Q: The target is a DUF4031 domain-containing protein from a Gemmatimonadota bacterium: MCFALDGGVWLHRHRLRGEPMVHLVSADRDRLLALGRELGLRPEWLQYKPLKDPRTGQRVPAWHWDLWGEKLSLVG

The starting antibody Fv, numbered sequentially along each chain, is: VH: QVQLVESGGGVVQPGRSLRLSCAASGFTFDPSAMHWVRQTTGKGLEWVAIILNLLGKRYYADSVKGRLTISRDNSKNTLYLQMNSLRVEDTALYYCARREYTEDNDSLALAIWGQGTMVTVSS VL: DIQMTQSPSTLSASVGDRVTITCRASQSISSALAWYQQKPGKAPNLLIYKASTLQSGVPSRFSGSGSGTEFTLTISSLQPDDFATYYCQQYYNLFTFGQGTRVEIK

Backbone model:
């Protein structure tokens, strides 16, 4: 979480209706867009969701990709 | 625009090492994921490895794990394949390749290829 | 590990023929399937991605279909430039090529 808030990229793995899915999360939008180009993601799929900074309690602008299917083999 | 040119191939004895290079050129080069793919007459095309730049991940075909290492130097726009403990079955034409970046293409298919560099492992 | 099997291995055809090449995956790959054409002494050339989407600059006589485990490349009317080897490739879980299909002059 804090790594993402500081401009790193955080992988959050979970399942939706039994299907594996990964969020790639960062406060650095440009970095996520560059990763999207690398993984074959369209820019319009990038989602905005502010994150709560556990250090301050404040919400910080952040973005994420939802990765499914063929994108999952490259993240891990 | 983007061109890929492989080099470093040659004839080597089994058990030896060799390093292949892939020079990328063009006005629109980006740090996209890069691949090595090899080809033999008997087996056709075989995917070898991928390196993801921004995620820092590398993946390999099972046939080459532990012997071949993919790496890149973005300051030189160059991809590498370090080949150790070479075997006769590593004899192949080695290509570097990448996907085409356009905002409309969301596939991992390989649109941009080099010409290949030949590696022959022979006693 | 996902295995890709092409059929036939070799195909003899005449100019003007309709040509069909099949590719089977050992497990579902959804539509994460590409087709490549390769001529002797040349690098592979991407024809189709996402099973059915034509790469820019590829003639419309090429088409792809299928999803899941069974995929087909079709050339509606074979031209002299189309005598080549064709490969399918899955990119659903890492990457695997089929063994290739060589299309020869009859």
């Amino acid at each position: 979480m804090c790594f993402a808030l500081d401009g790193g990229v955080w992988l959050h793995r979970h399942r939706l209706r039994g299907e594996p899915m990964v969020h790639l999360v960062s406060a650095d939008r440009d970095r996520l867009l560059a990763l999207g180009r690398e993984l074959g993601l369209r820019p319009e799929w990038l989602q905005y969701k502010p994150l709560k900074d556990p250090r301050t309690g404040q919400r910080v602008p952040a973005w994420h990709w939802d990765l499914w299917g063929e994108k999952l083999s490259l993240v891990g | 625009q983007v061109q890929l040119v492989e080099s470093g191939g040659g004839v080597v004895q089994p058990g030896r090492s060799l390093r292949l290079s892939c020079a990328a050129s063009g006005f629109t080069f980006d740090p996209s994921a890069m691949h090595w793919v090899r080809q033999t007459t008997g087996k056709g095309l075989e995917w070898v490895a991928i390196i993801l730049n921004l995620l820092g991940k590398r993946y390999y075909a099972d046939s080459v794990k532990g012997r071949l290492t993919i790496s890149r130097d973005n300051s030189k726009n160059t991809l590498y394949l370090q080949m150790n403990s070479l075997r006769v079955e590593d004899t192949a034409l080695y290509y570097c390749a990448r996907r085409e970046y356009t905002e409309d293409n969301d596939s991992l298919a390989l649109a941009i290829w080099g010409q290949g560099t030949m590696v022959t492992v022979s006693s | 590990d996902i295995q890709m099997t092409q059929s036939p291995s070799t195909l003899s055809a005449s100019v003007g023929d309709r040509v069909t090449i099949t590719c089977r995956a050992s497990q579902s790959i959804s539509s994460a399937l590409a087709w490549y054409q390769q001529k002797p002494g040349k690098a592979p050339n991407l024809l189709i991605y996402k099973a059915s989407t034509l790469q820019s600059g590829v003639p419309s006589r090429f088409s792809g279909s299928g999803s899941g485990t069974e995929f087909t490349l079709t050339i509606s009317s074979l031209q002299p430039d189309d005598f080549a080897t064709y490969y399918c490739q899955q990119y659903y879980n890492l990457f695997t090529f089929g063994q290739g299909t060589r299309v020869e002059i009859k």

A: All structures and outcomes here are computed predictions, not measurements.

Q: The first variant is heavy I51E + R99Y. Heavy Ile51 has no stable target contact, while heavy Arg99 hydrogen-bonds to the backbone of target Arg37. What happens?

A: It ranks about level with the start, which remains the parent, the best design so far. Heavy Tyr99 bonds to the backbone of target Arg37, Glu38 and Gly40, and heavy Glu51 stays unengaged. Contacts lost elsewhere, with target Arg42, Leu74 and Val75, may offset the gains.

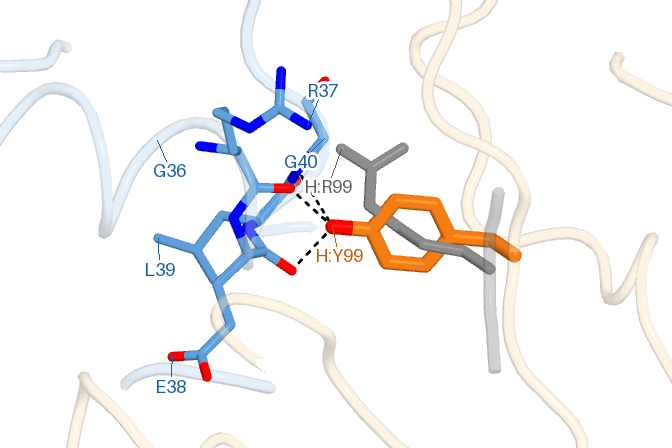
Heavy R99Y is shown near target Arg37, Glu38 and Gly40, with the old side chain gray, the new one orange and the target blue. Dashes in these pictures mark polar contacts in a single prediction; the text follows the consensus of the predictions, so the two can differ.

Q: Heavy Leu54 rests against target Ala34 and Leu35, and its backbone bonds to target Glu38. What about L54V?

A: The ranking hardly moves, so the parent stays. Valine keeps those contacts and adds target Arg31, suggesting that either aliphatic side chain fits.

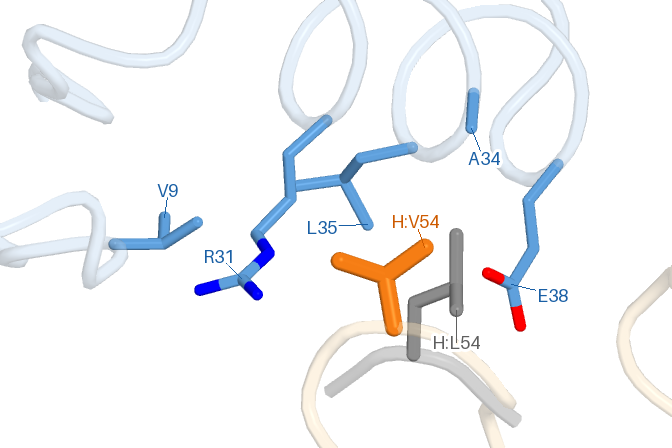
Heavy L54V is shown with target Arg31, Ala34, Leu35 and Glu38.

Q: Heavy L54Q + K57E changes that same leucine and a lysine lying against target Val75. How does it fare?

A: It ranks far lower, with no reliably predicted pose. A polar amide and a carboxylate may suit this hydrophobic patch poorly, but neither swap can be singled out.

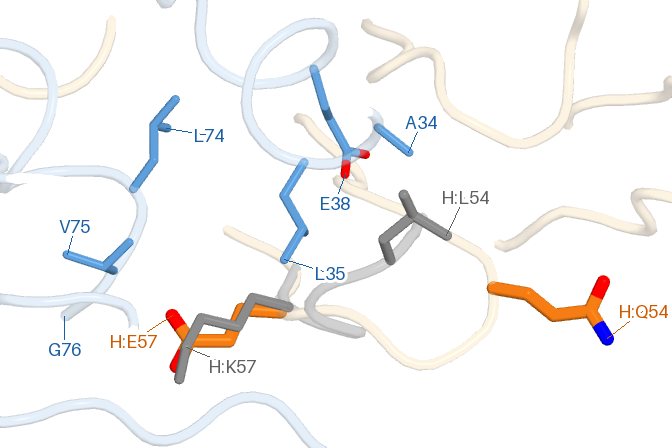
Heavy L54Q + K57E is overlaid on the parent's pose near target Leu35, Glu38 and Val75.

Q: Heavy Leu52 sits against target Glu38 and Leu74. What does L52H do?

A: This variant ranks much lower, and its placement is uncertain. A flat, polar ring probably cannot reproduce leucine's fit against target Leu74.

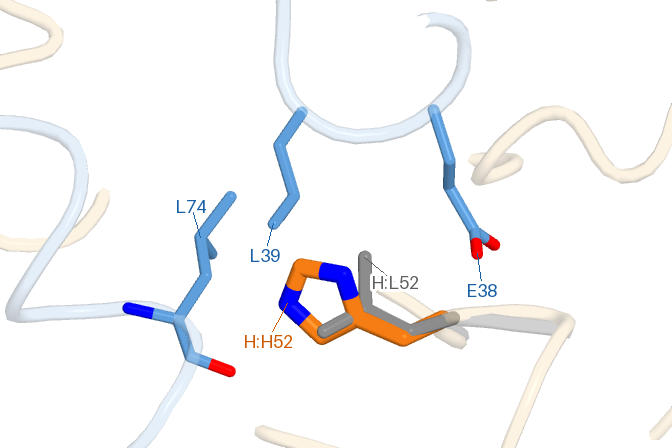
Heavy L52H is overlaid on the parent's pose beside target Glu38, Leu39 and Leu74.

Q: Heavy Tyr59 touches target Leu74 and bonds to the backbone there and at target Gly76. What about heavy L54V + Y59W, which repeats the valine swap?

A: That ranks higher and becomes the parent. Heavy Trp59 lies against target Leu74 without the tyrosine's hydrogen bonds, and heavy Val54 meets target Arg31, Ala34, Leu35 and Glu38. Since L54V alone is neutral, the larger nonpolar ring likely supplies the gain, perhaps in concert with the valine.

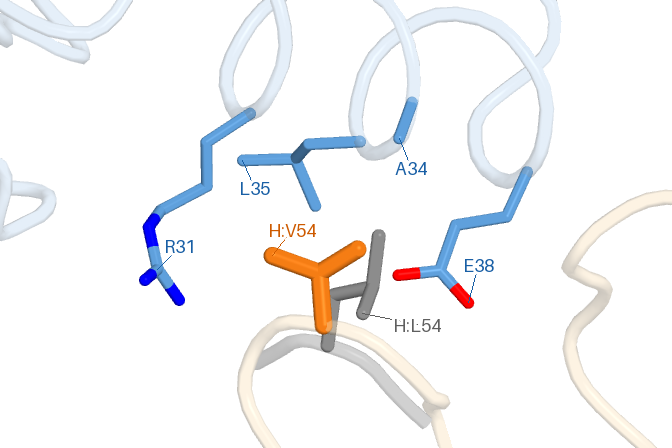
Heavy L54V appears among target Arg31, Ala34, Leu35 and Glu38.

Q: Heavy Leu52 now touches target Glu38, Leu39 and Leu74, and heavy Tyr101 touches target Arg37. What comes of heavy L52Y + Y101E?

A: The pair ranks far lower and yields no dependable pose. As with histidine, a ring may fit badly at heavy position 52, though losing heavy Tyr101 could also matter.

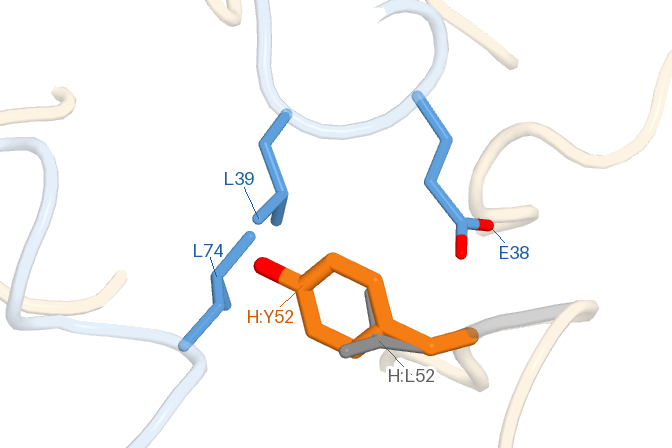
Heavy L52Y is overlaid on the parent's pose near target Glu38, Leu39 and Leu74.

Q: Heavy Asp106 forms a salt bridge with target Arg42 and contacts target Trp45 and Lys71. Light Tyr92 covers target Gly69 and Glu70. How does heavy D106K + light Y92H compare?

A: It ranks lower. Heavy Lys106 keeps a backbone bond to target Lys71 but loses the salt bridge, placing a positive charge against target Arg42. Light His92 only grazes the target. Either repulsion or lost packing could be responsible.

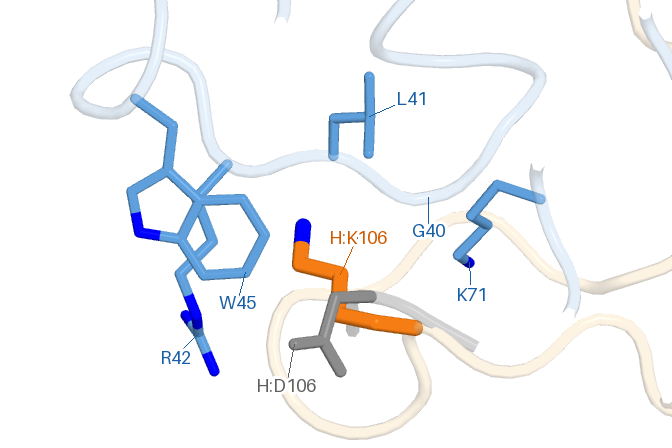
Heavy D106K is shown with target Gly40, Arg42, Trp45 and Lys71.

Q: And heavy V54A + light N93V? The valine touches target Arg31, Ala34, Leu35 and Glu38, while the asparagine just brushes target Ser73.

A: This ranks lower than the parent. Heavy Ala54 retains its backbone bond but packs only against target Leu35, and light Val93 remains peripheral. Reduced packing is a plausible cause, though the swaps are not separated.

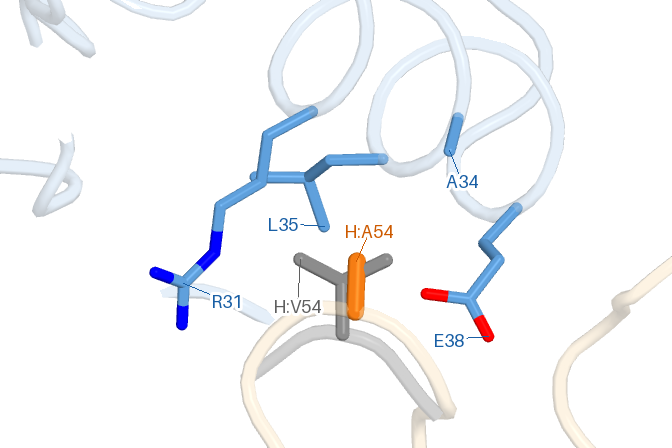
Heavy V54A is shown beside target Arg31, Ala34, Leu35 and Glu38.

Q: Light Tyr91 scarcely reaches target Glu70. What happens with Y91R?

A: The variant ranks far lower, despite a new salt bridge to target Glu70 and a backbone bond to target Ser73. Heavy Ile50, Val54 and Leu55 lose contact with target Leu74, Arg31 and Val9, respectively, so the pose may shift at the heavy chain's expense.

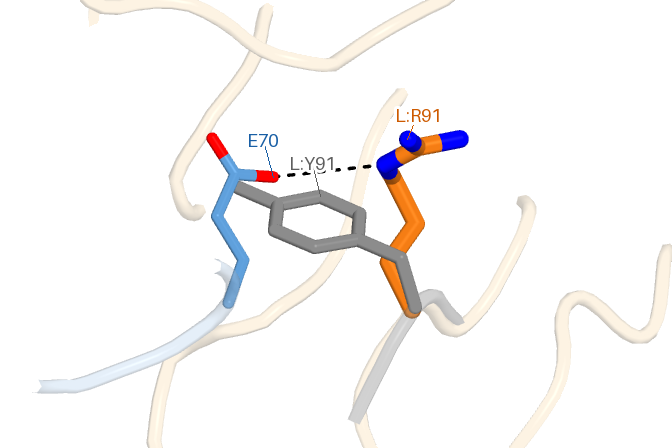
Light Y91R is shown near target Glu70, with the parent overlaid on the new pose.

Q: Heavy Asn53 makes a backbone hydrogen bond to target Glu38. What about N53E?

A: It ranks higher and is carried forward. The bond persists, heavy Pro31 gains contact with target Ala34, and heavy Leu55 reaches target Val75, while some other contacts disappear. The glutamate has no new partner, so the contacts do not clearly explain the gain.

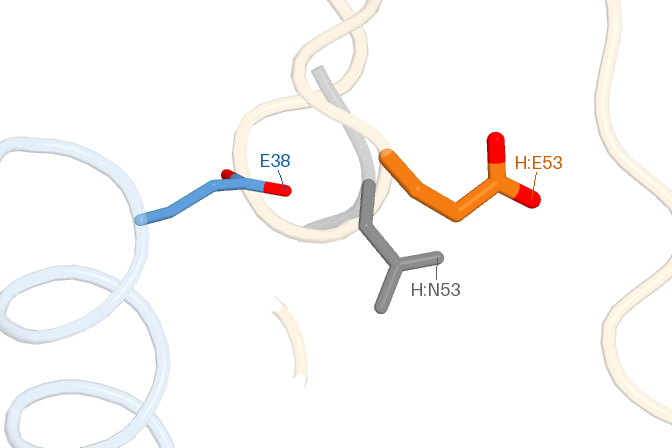
Heavy N53E is shown beside target Glu38.

Q: Heavy Leu52 contacts target Glu38 and Leu74. Heavy Leu55 touches target Leu35 and Val75, with a backbone bond to target Glu38. What does heavy L52V + L55N do?

A: Together they rank much lower. Heavy Val52 no longer reaches target Leu74, heavy Asn55 merely skims the surface, and heavy Trp59 loses a hydrogen bond it makes in this parent. Both swaps remove hydrophobic bulk, which probably loosens the fit.

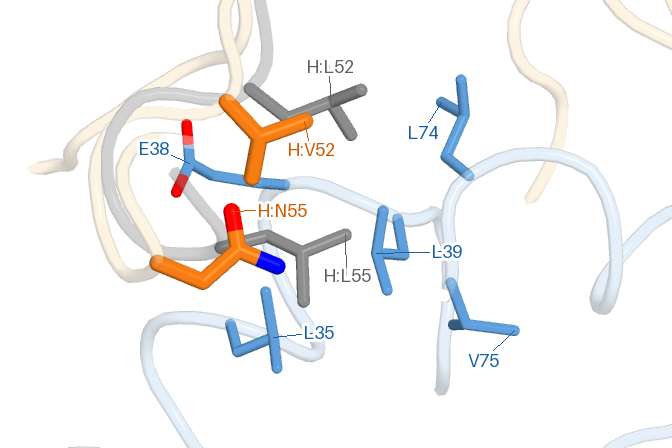
Heavy L52V + L55N is shown with target Leu35, Glu38, Leu74 and Val75.

Q: Heavy Val54 now lies against target Ala34, Leu35 and Glu38, and light Tyr91 still grazes target Glu70. How does heavy V54L + light Y91R fare?

A: This combination ranks higher and becomes the parent. Light Arg91 forms the salt bridge with target Glu70, heavy Leu108 also engages that glutamate, and the restored heavy Leu54 touches target Ala34 and Glu38. The same bridge appears in the earlier Y91R variant, so its value seems to depend on heavy Glu53, Leu54 or both.

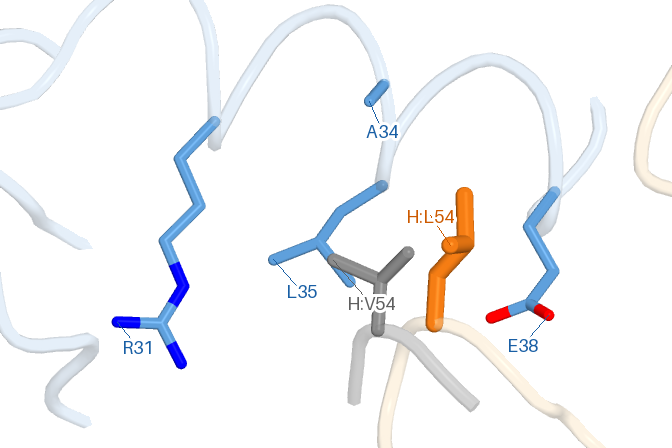
Heavy V54L appears with target Arg31, Ala34, Leu35 and Glu38.

Q: What if heavy L54F + light R91N replaces that leucine and the bridging arginine?

A: The result ranks lower. Heavy Phe54 adds contact with target Leu35, but light Asn91 hardly reaches target Glu70, and heavy Leu108 loses its bond there. Weaker engagement of that glutamate is a likely cause, though the bulkier ring may contribute.

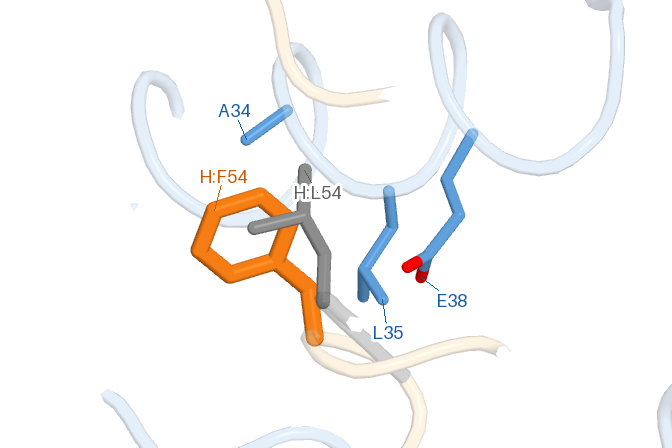
Heavy L54F is shown near target Ala34, Leu35 and Glu38.

Q: Neither heavy Phe29 nor heavy Glu100 consistently touches the target. What about heavy F29Y + E100L?

A: The rank is essentially unchanged, and the parent stays. Neither replacement makes a lasting target contact.

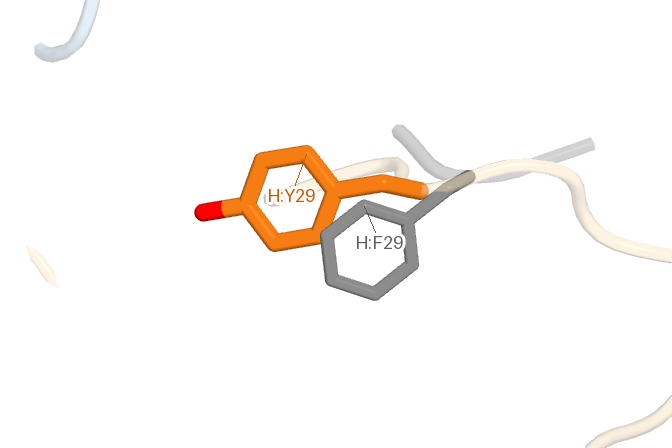
Heavy F29Y is shown with no target residue close enough to draw.

Q: Heavy Ser107 brushes target Glu70, and light Leu94 makes a backbone bond to target Ser73. What does heavy S107Y + light L94F give?

A: It ranks lower. Each new ring settles against its predecessor's partner, but light Ala32 loses contact with target Glu70 and light Tyr92 loses its bond to target Ser73. The added bulk may displace these neighbors.

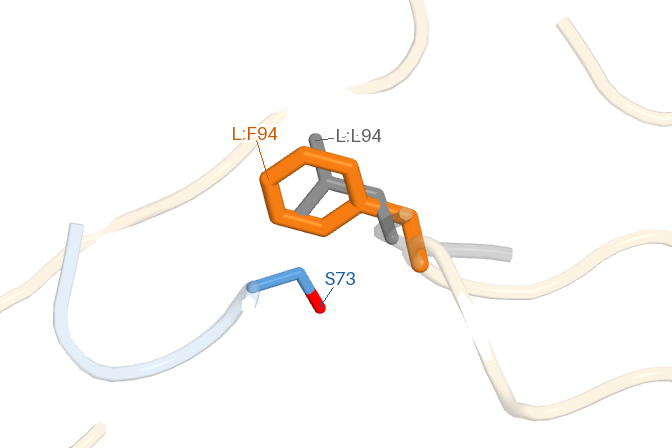
Light L94F is shown beside target Ser73.

Q: Heavy F29Y + A111T changes two residues without stable target contacts. Where does it land?

A: About even with the parent, which is retained. Both positions still lack steady contacts, probably explaining the small effect.

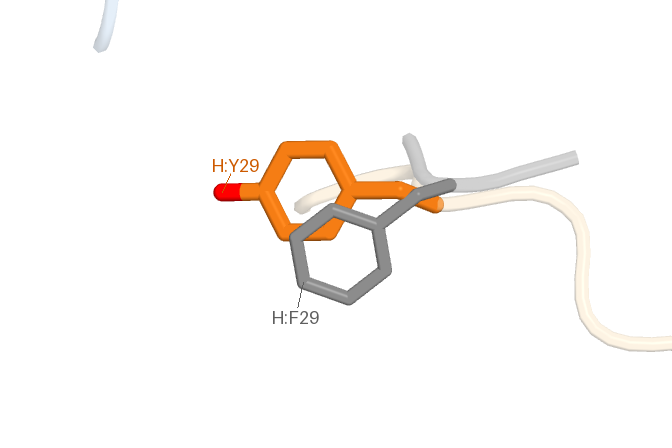
Heavy F29Y appears with no target residue nearby.

Q: Heavy Glu53 bonds through its backbone to target Glu38. What about E53Y?

A: Tyrosine ranks far lower. That bond survives, but heavy Leu54 stops packing against target Glu38, and heavy Leu55 loses its contacts with target Leu35 and Glu38. The large ring may disturb how this loop sits.

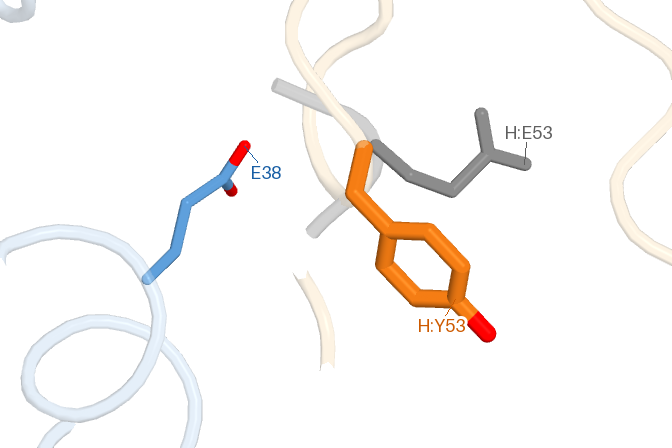
Heavy E53Y is shown next to target Glu38.

Q: And heavy E100L alone, at a position with no regular target contact?

A: It ranks much the same and is not kept. The leucine finds no steady partner either.

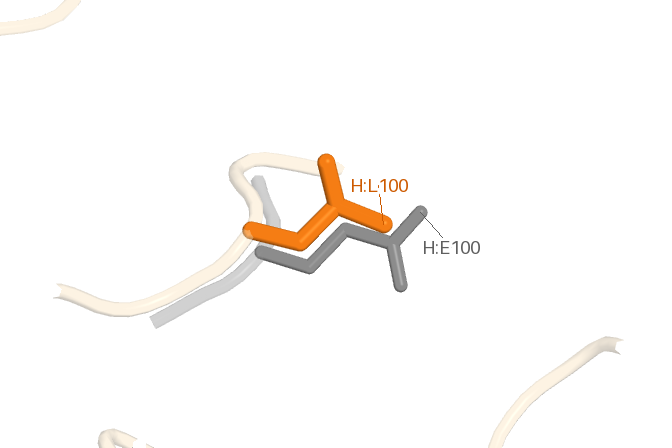
Heavy E100L is shown with no target residue in drawing range.

Q: Which design is best overall?

A: The one carrying heavy N53E + Y59W and light Y91R, which ranks far higher than the start and has a confidently predicted interface: VH: QVQLVESGGGVVQPGRSLRLSCAASGFTFDPSAMHWVRQTTGKGLEWVAIILELLGKRWYADSVKGRLTISRDNSKNTLYLQMNSLRVEDTALYYCARREYTEDNDSLALAIWGQGTMVTVSS VL: DIQMTQSPSTLSASVGDRVTITCRASQSISSALAWYQQKPGKAPNLLIYKASTLQSGVPSRFSGSGSGTEFTLTISSLQPDDFATYYCQQRYNLFTFGQGTRVEIK

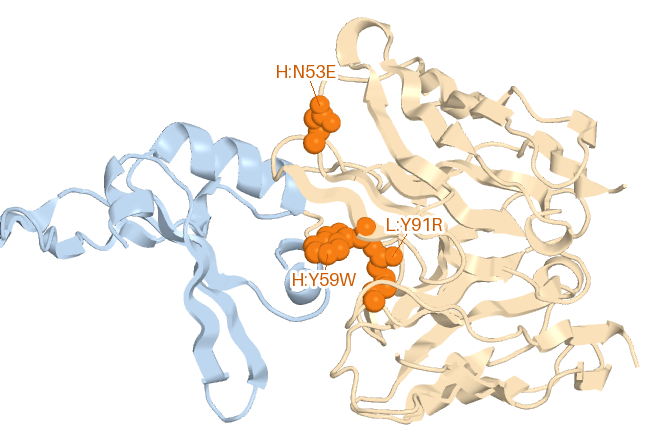
The whole complex shows the target in pale blue and the binder in pale orange, with side chains that differ from the start as orange spheres.

Q: What does this target want from a binder?

A: The predictions favor a hydrophobic heavy CDR2 against the target's Ala34, Leu35, Leu74 and Val75. That means leucines at heavy 52 and 55, leucine or valine at heavy 54, and tryptophan at heavy 59. The backbone of heavy 53 to 55 bonds to target Glu38, with glutamate preferred at heavy 53.

Elsewhere, heavy Arg99 bonds to the backbone of target Arg37, heavy Asp106 contacts target Trp45 and Lys71, and heavy Leu108 covers target Leu39 and Glu70. Arginine at light 91 pairs with target Glu70, but is favored only in the design that also has heavy Glu53 and Leu54.

The predictions disfavor rings at heavy 52 and 53. Judging from paired swaps, they also caution against small or polar replacements for the heavy CDR2 leucines, a positive charge at heavy 106 beside target Arg42, and added bulk at heavy 107 and light 94. Swaps at positions without target contacts make little difference.